The target was ferredoxin: MKVTLIPERCIACGLCQTYSDLFDYHDNGIVKFYQDDQLLAKEVESQPEILEAIKNCPTRALLKD

The starting antibody Fv, numbered sequentially along each chain, was: VH: QVQLVQSGAEVKKPGSSVKVSCKASGGSISSNIVSWVRQAPGQGLEWMGWIRAALGVTNYAQKFQGRVIITADESSNTAYMELNSLKSEDTAVYYCAKQIFVRLEDSGRVTRVWAGIWGQGTMVTVSS VL: DIVLTQTPLSLPVSLGDQASISCRSSQSLLHSTGISSVHWYLQKPGQSPKLLIYKDSNRFSGVPDRFSGSGSGTDFTLKISRVEAEDLGVYFCSQLDYTLRITFGAGTKLELK

Folding the sequences together gives this model.
């Protein structure tokens, strides 16, 4: 599945990392992919943890295809 | 370095309202979540709610839902907590606390600290 | 809601003693990954709380290395290897649930015998 980040929607709550190691943060708390500061979309194996992070994002800053 | 400076102590009558201010310096009030936490004399810490000022998003503890209003003014770099319908049980020190993100040296990951920097506190006394 | 149970509620010590403070969460873990997320604060008399340990075991900037934190599942521990006078006060553990609500333990008062 393809996961897409929408940084401008992110409230810097830090919740998504508690679900999955796919996610990390810039120093200001805005979501990014782990080990990649620039990438906004990534093909990943479908995993329950990633689906839960997407579902529970309070501002829908994380999308799946 | 971010510092949080709160408004001075207040004495209020039951049934009135109080609005406590929390001004940030060395950083923006809107950059992260700001929480309000209170402490009654001799008691523990009680979370009241938070605001993400840049997005206008709030979250209130159920105990305070309907009585607390948390706002922010980005132009003055100040967050506010208003508590309505005051009772003697609301006598407490009220703190603002700012979420920070810290980079871990060992992994390079950034982690959330939901109350990393605290204001000095504002004593609110509710008595007749 | 998460309940954080701290023990003991009062911990009398002599200066130079080792101190150990426990925090137990009512929930085992928030996720299947086993990630824990407890912070520790010290509130000295007449002061606001100050961060000591974040994410279970990481010392915040300026915190002496005599403070250490650890955790396993629902059980978290703060240790002070050699208590000094400036360490006296009330210690709180804190956890954030995934509805983004903050919970504090009731506090442990570290005080002289």
């Amino acid at each position: 599945m393809k996961v897409t980040l929408i940084p401008e929607r992110c409230i810097a709550c830090g919740l998504c990392q508690t679900y999955s190691d796919l996610f990390d943060y810039h120093d200001n708390g805005i979501v990014k992919f782990y080990q990649d500061d620039q990438l906004l979309a990534k093909e990943v194996e479908s995993q329950p943890e990633i689906l839960e992070a997407i579902k529970n994002c309070p501002t829908r800053a994380l999308l799946k295809d | 370095q971010v510092q949080l400076v709160q408004s001075g102590a207040e004495v209020k009558k039951p049934g009135s309202s109080v609005k406590v201010s929390c001004k940030a310096s060395g950083g923006s009030i809107s950059s992260n979540i700001v929480s309000w936490v209170r402490q009654a004399p001799g008691q523990g810490l009680e979370w009241m709610g938070w605001i993400r000022a840049a997005l206008g998003v709030t979250n209130y503890a159920q105990k305070f839902q309907g009585r607390v209003i948390i706002t922010a003014d980005e132009s003055s770099n100040t967050a506010y907590m208003e508590l309505n319908s005051l009772k003697s049980e609301d006598t407490a020190v009220y703190y603002c606390a700012k979420q920070i993100f810290v980079r871990l040296e060992d992994s390079g990951r950034v982690t959330r600290v939901w109350a990393g920097i605290w204001g000095q506190g504002t004593m609110v006394t509710v008595s007749s | 809601d998460i309940v954080l149970t701290q023990t003991p509620l009062s911990l009398p010590v002599s200066l130079g003693d080792q101190a150990s403070i426990s925090c137990r969460s009512s929930q085992s873990l928030l996720h299947s990954t086993g990630i824990s997320s407890v912070h520790w604060y010290l509130q000295k008399p007449g002061q606001s709380p100050k961060l000591l340990i974040y994410k279970d075991s990481n010392r915040f900037s300026g915190v002496p290395d005599r403070f250490s934190g650890s955790g396993s599942g629902t059980d978290f521990t703060l240790k002070i290897s050699r208590v000094e006078a400036e360490d006296l006060g009330v210690y709180f553990c804190s956890q954030l649930d995934y509805t983004l609500r903050i919970t504090f333990g009731a506090g442990t008062k570290l005080e002289l015998k």

All structures here were computed, so every effect on binding is a prediction rather than a measurement.

The first variant changed light-chain Gly34 to Ala, and was expected to bind just as tightly as the starting design. Neither residue at this CDR-L1 position made steady contact with the target, although light-chain Leu100 picked up packing against target Pro58. The mutation was not kept.

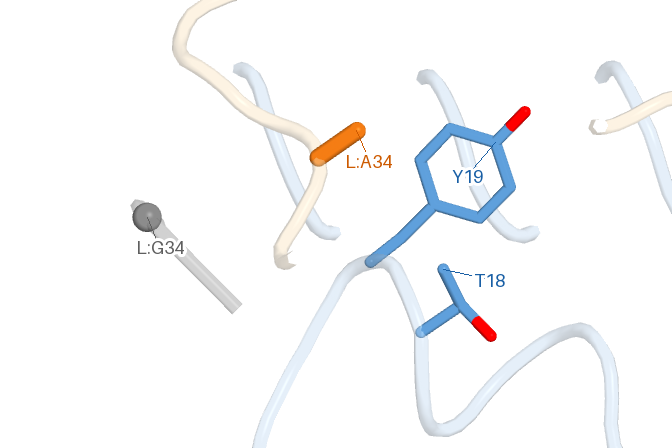
Light-chain Gly34 to Ala near target Thr18 and Tyr19, with the old residue gray, the new one orange and the target blue. Each close-up shows one of several predicted models, with close polar atoms joined by dashes; the discussion ignores those that don't recur across predictions.

With heavy-chain Asn32 to Arg and Val110 to Thr, predicted recognition deteriorated. Asn32 in CDR-H1 had only grazed target Ala12, while Val110 in CDR-H3 had made backbone hydrogen bonds to target Gln17 and Asp24 and packed against Tyr25. A polar threonine might suit that ring less well, but the variant could not be placed reliably, so the cause stayed uncertain.

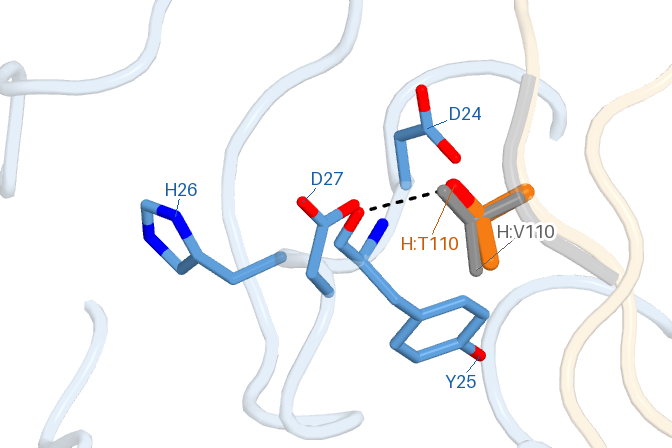
Heavy-chain Val110 to Thr beside target Asp24, Tyr25, His26 and Asp27.

Heavy-chain Arg112 to Pro came with light-chain Tyr98 to Thr, and predicted affinity rose sharply. Arg112 in CDR-H3 had hydrogen-bonded to the backbone of target Cys13 and Gly14. Proline kept only the packing on Gly14, but heavy-chain Trp114 now packed against Cys13 and bonded to its backbone. Heavy-chain Phe101 shifted from target Gly14 and Tyr25 toward Asn28. In CDR-L3, both Tyr98 and Thr98 just brushed target Leu15 and Tyr19. Removing arginine may have made room for the tryptophan, though neither mutation was tested alone. This became the working design.

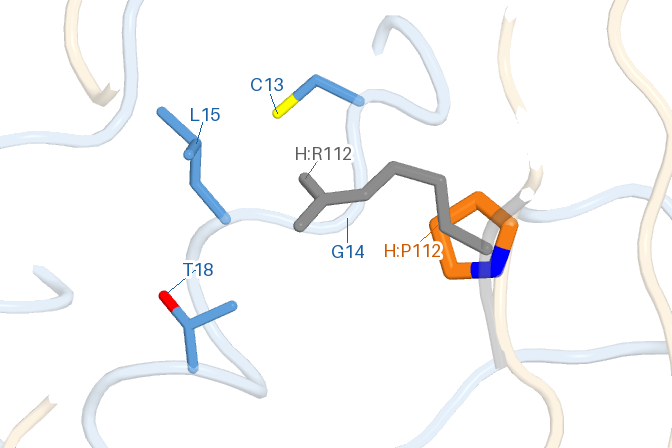
Heavy-chain Arg112 to Pro beside target Cys13, Gly14, Leu15 and Thr18.

Light-chain Ser32 to Arg plus Thr98 to Ser gave what was probably an equally good binder. Ser32 had grazed target Glu49, yet arginine found no lasting partner, and Ser98 remained as peripheral as threonine. Neither was carried forward.

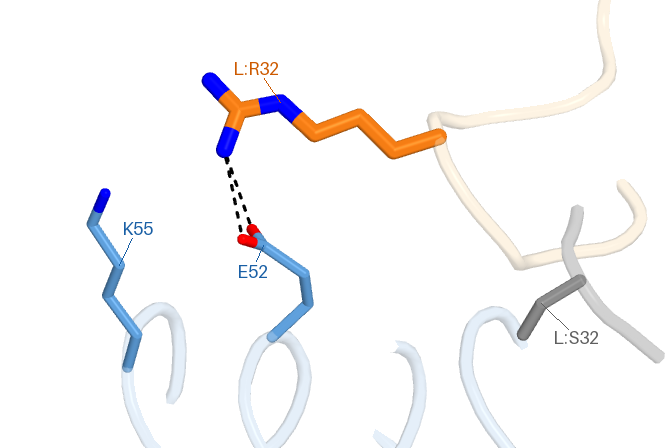
Light-chain Ser32 to Arg near target Glu52 and Lys55.

Following heavy-chain Trp50 to His and Pro112 to Asn, the target was predicted to be bound worse than by the working design. His50 in CDR-H2 lost tryptophan's faint contact with target Ile11. Asn112 traded packing on target Gly14 for a hydrogen bond to the Cys13 backbone, while heavy-chain Trp114 lost its hold on Cys13. The new bond may simply have displaced a more useful interaction.

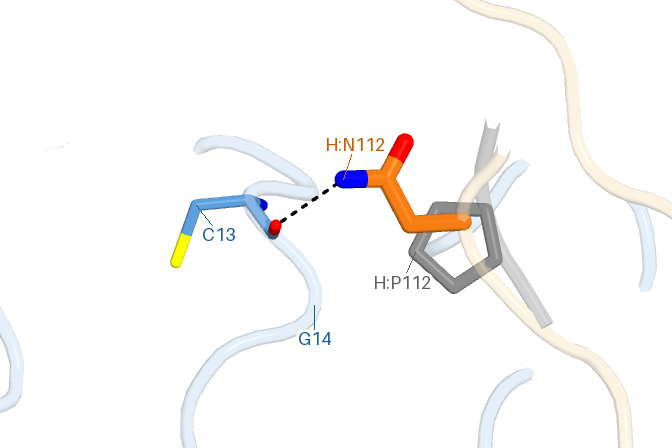
Heavy-chain Pro112 to Asn beside target Cys13 and Gly14.

Light-chain Gly34 to Ala, tried on the current working design, was expected to bind about as tightly. This time the methyl group packed against target Tyr19, but light-chain His31 lost its packing on Thr18, perhaps an even exchange. Glycine stayed.

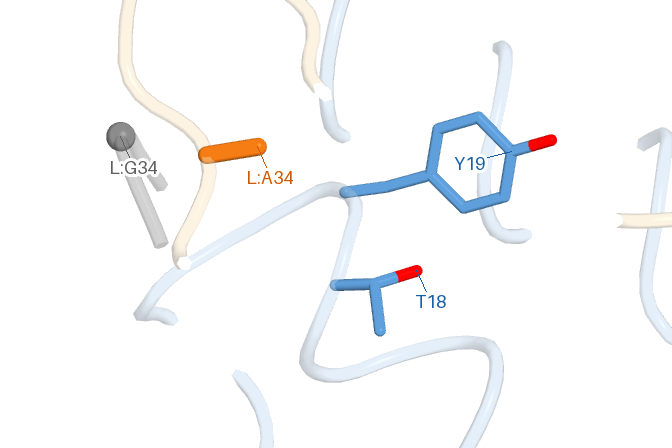
Light-chain Gly34 to Ala near target Thr18 and Tyr19.

With heavy-chain Glu105 to Pro, predicted recognition continued unaltered. Neither side chain at this CDR-H3 position engaged the target. Heavy-chain Ser107 lost its backbone hydrogen bond to target Tyr34, suggesting that bond was dispensable. The mutation was left out.

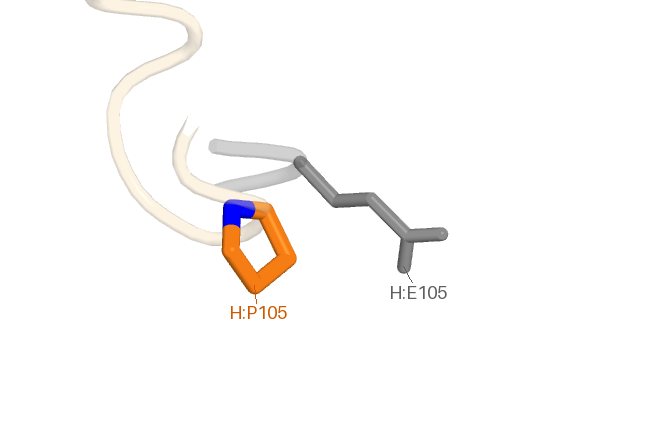
Heavy-chain Glu105 to Pro, with no target residue close enough to draw.

Heavy-chain Leu55 to His was paired with light-chain Gly34 to Ala, and predicted affinity went up. Leu55 in CDR-H2 had only packed against target Ile11. Histidine preserved that contact and added hydrogen bonds to the backbone of target Glu8 and Cys10, which leucine's hydrocarbon side chain cannot make. Ala34 merely grazed target Thr18 and had been neutral alone, so histidine was the likely source of the gain. Both mutations entered the working design.

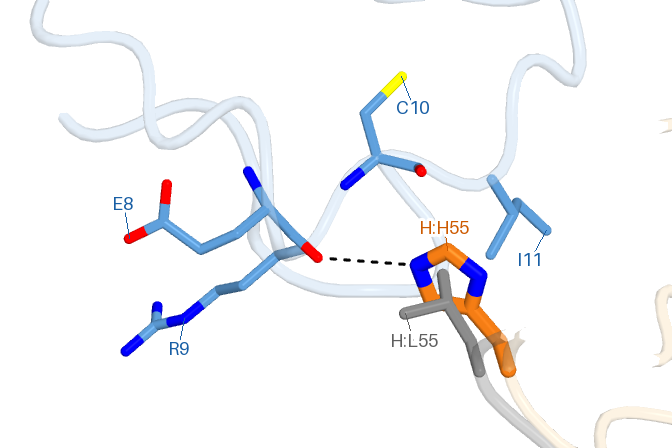
Heavy-chain Leu55 to His beside target Glu8, Arg9, Cys10 and Ile11.

The variant with heavy-chain Pro112 to Tyr and light-chain Leu96 to Lys was probably the weaker binder. Proline had been packing against target Gly14 and Tyr25, whereas tyrosine lay against Cys13 and Gly14. In CDR-L3, Lys96 turned leucine's marginal contact with target Cys13 into a hydrogen bond to its backbone. Heavy-chain Trp114 again lost Cys13, and either newcomer could have crowded it out.

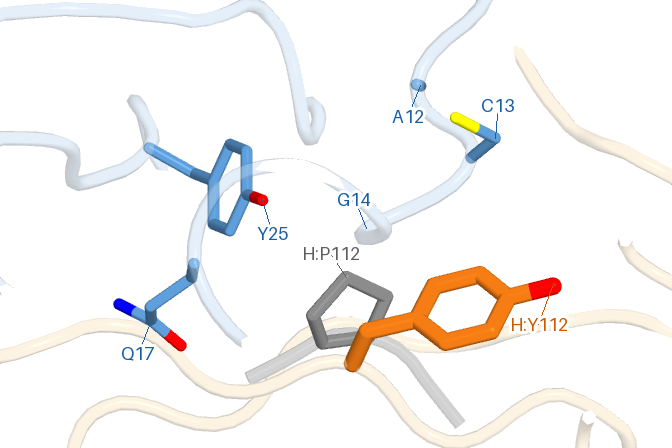
Heavy-chain Pro112 to Tyr among target Ala12, Cys13, Gly14, Gln17 and Tyr25.

Following light-chain Leu100 to Met, modelled binding was worse than the working design's. Both CDR-L3 side chains packed against target Cys13, Leu15 and Pro58, so the contacts did not explain the drop. Methionine's greater flexibility may have made it costlier to hold in place.

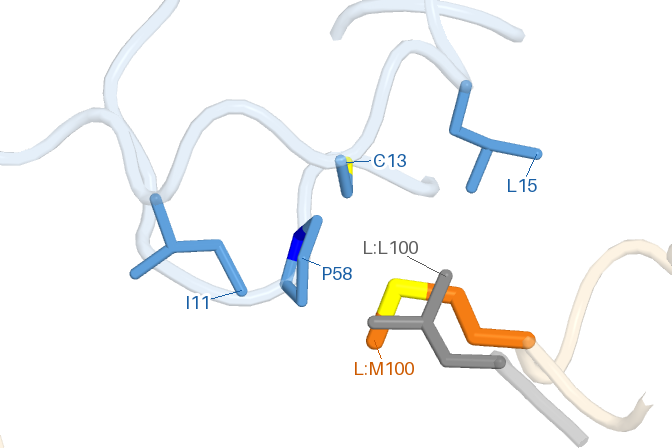
Light-chain Leu100 to Met beside target Ile11, Cys13, Leu15 and Pro58.

Combining heavy-chain Val110 to Tyr with light-chain Leu100 to Ile gave a variant expected to bind far more weakly. Tyr110 kept valine's backbone bonds and extended its packing from target Tyr25 to His26 and Asp27. However, heavy-chain Arg103 lost its salt bridge to Asp27, plausibly because the ring intruded, and the bond from heavy-chain Ser107 to target Tyr34 went too. Ile100 kept leucine's partners, though its different branching could also have contributed.

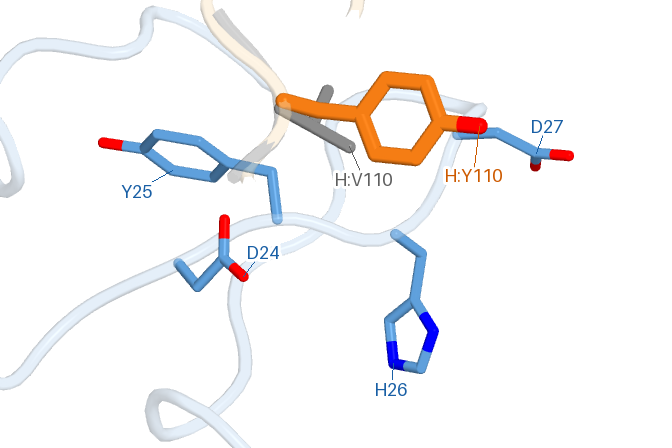
Heavy-chain Val110 to Tyr beside target Asp24, Tyr25, His26 and Asp27.

With heavy-chain Gly108 to Leu and Arg109 to Phe, both in CDR-H3, predicted recognition deteriorated severely. Glycine had skimmed target Asp24, and leucine packed against Tyr34 instead. Phe109 retained arginine's packing on target Asp21, Asp24 and Tyr34 and reached Gln17, but lost the hydrogen bonds to the backbone of Asp21 and Phe23. This acidic patch likely preferred a positively charged hydrogen-bond donor, although replacing glycine may also have strained the loop.

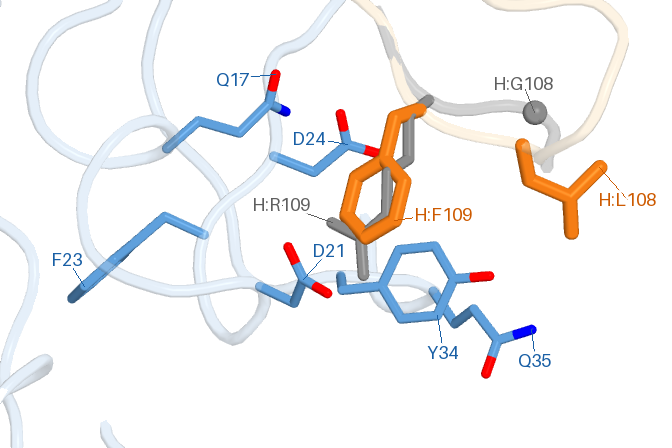
Heavy-chain Gly108 to Leu and Arg109 to Phe near target Gln17, Asp21, Phe23, Asp24, Tyr34 and Gln35.

For heavy-chain Pro112 to Ile alone, the affinity prediction went up. Isoleucine kept proline's packing on target Gly14 and Tyr25 and also reached Ala12 and Gly29, with heavy-chain Trp114 still in place. Alanine and glycine leave room for an incoming side chain, and the branched hydrocarbon apparently filled it better. This became the working design.

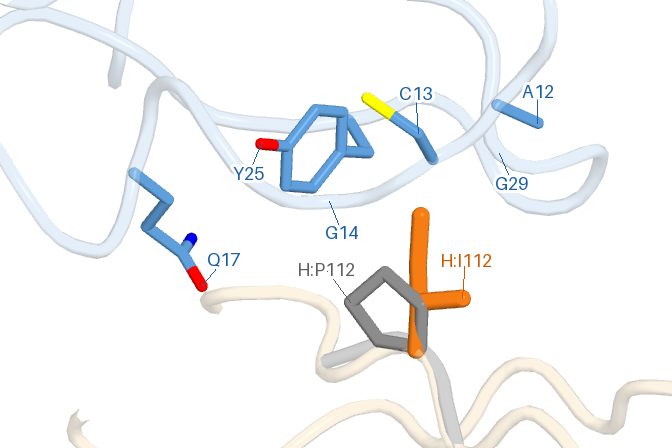
Heavy-chain Pro112 to Ile among target Ala12, Cys13, Gly14, Gln17, Tyr25 and Gly29.

Light-chain Thr33 to Lys probably made an equally good binder. Threonine in CDR-L1 had only brushed target Thr18 and Tyr19, and lysine formed no stable contact, so little was at stake. Threonine was retained.

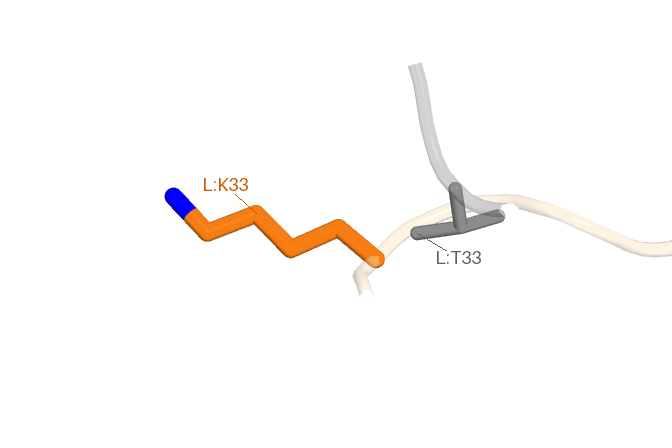
Light-chain Thr33 to Lys, with no target residue close enough to draw.

Following heavy-chain Ile112 to Ser and light-chain Ala34 to Gly, the target was predicted to be bound less well. Small, polar serine gave up isoleucine's packing and only grazed target Ala12, Cys13 and Gly14, while heavy-chain Phe101 lost contact with Asp27. Gly34 lost alanine's packing on target Tyr19, though light-chain Thr33 took it up. Since glycine and alanine had been interchangeable earlier, serine was the likelier cause.

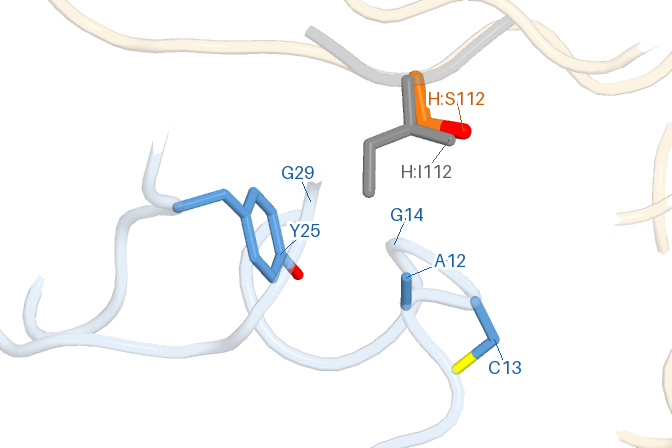
Heavy-chain Ile112 to Ser among target Ala12, Cys13, Gly14, Tyr25 and Gly29.

The best design therefore carried heavy-chain Leu55 to His and Arg112 to Ile, with light-chain Gly34 to Ala and Tyr98 to Thr. Its interface was modelled confidently, and it was predicted to bind far better than the start.

Its sequence was: VH: QVQLVQSGAEVKKPGSSVKVSCKASGGSISSNIVSWVRQAPGQGLEWMGWIRAAHGVTNYAQKFQGRVIITADESSNTAYMELNSLKSEDTAVYYCAKQIFVRLEDSGRVTIVWAGIWGQGTMVTVSS VL: DIVLTQTPLSLPVSLGDQASISCRSSQSLLHSTAISSVHWYLQKPGQSPKLLIYKDSNRFSGVPDRFSGSGSGTDFTLKISRVEAEDLGVYFCSQLDTTLRITFGAGTKLELK

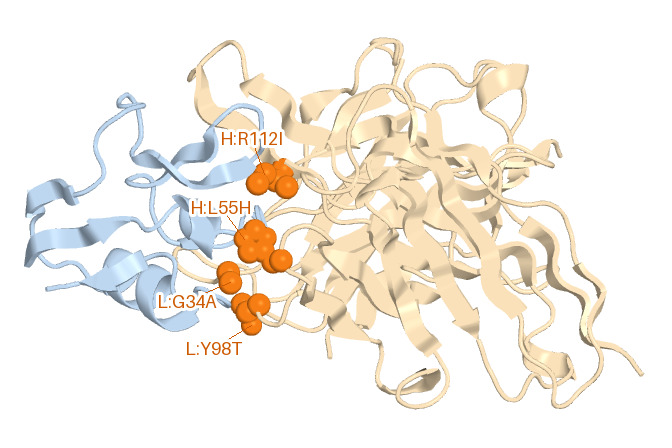
The final complex, with the target pale blue, the binder pale orange and the side chains that differ from the start as orange spheres.

Overall, the predictions favored close nonpolar packing around the target's Ile11 to Leu15 loop, with polar groups at its flanks. That meant a medium-sized hydrophobic residue at heavy-chain 112, ideally isoleucine, room for heavy-chain Trp114 against target Cys13, and leucine at light-chain 100. Histidine at heavy-chain 55 offered both packing and bonds to the target backbone. On the acidic side, the favored designs kept heavy-chain Arg109, compact Val110 and the Arg103 salt bridge to target Asp27. Heavy-chain Arg52 and Phe101 also held the interface but were never varied.

The predictions argued against polar or bulky residues at heavy-chain 112, rival hydrogen-bond donors near target Cys13, and aromatic rings at heavy-chain 109 or 110, though these lessons came from paired mutations. Changes at light-chain 32 to 34 and heavy-chain 105 made little predicted difference, and added contacts were no bargain when they cost the interactions of heavy-chain Trp114, Arg103 or Arg109.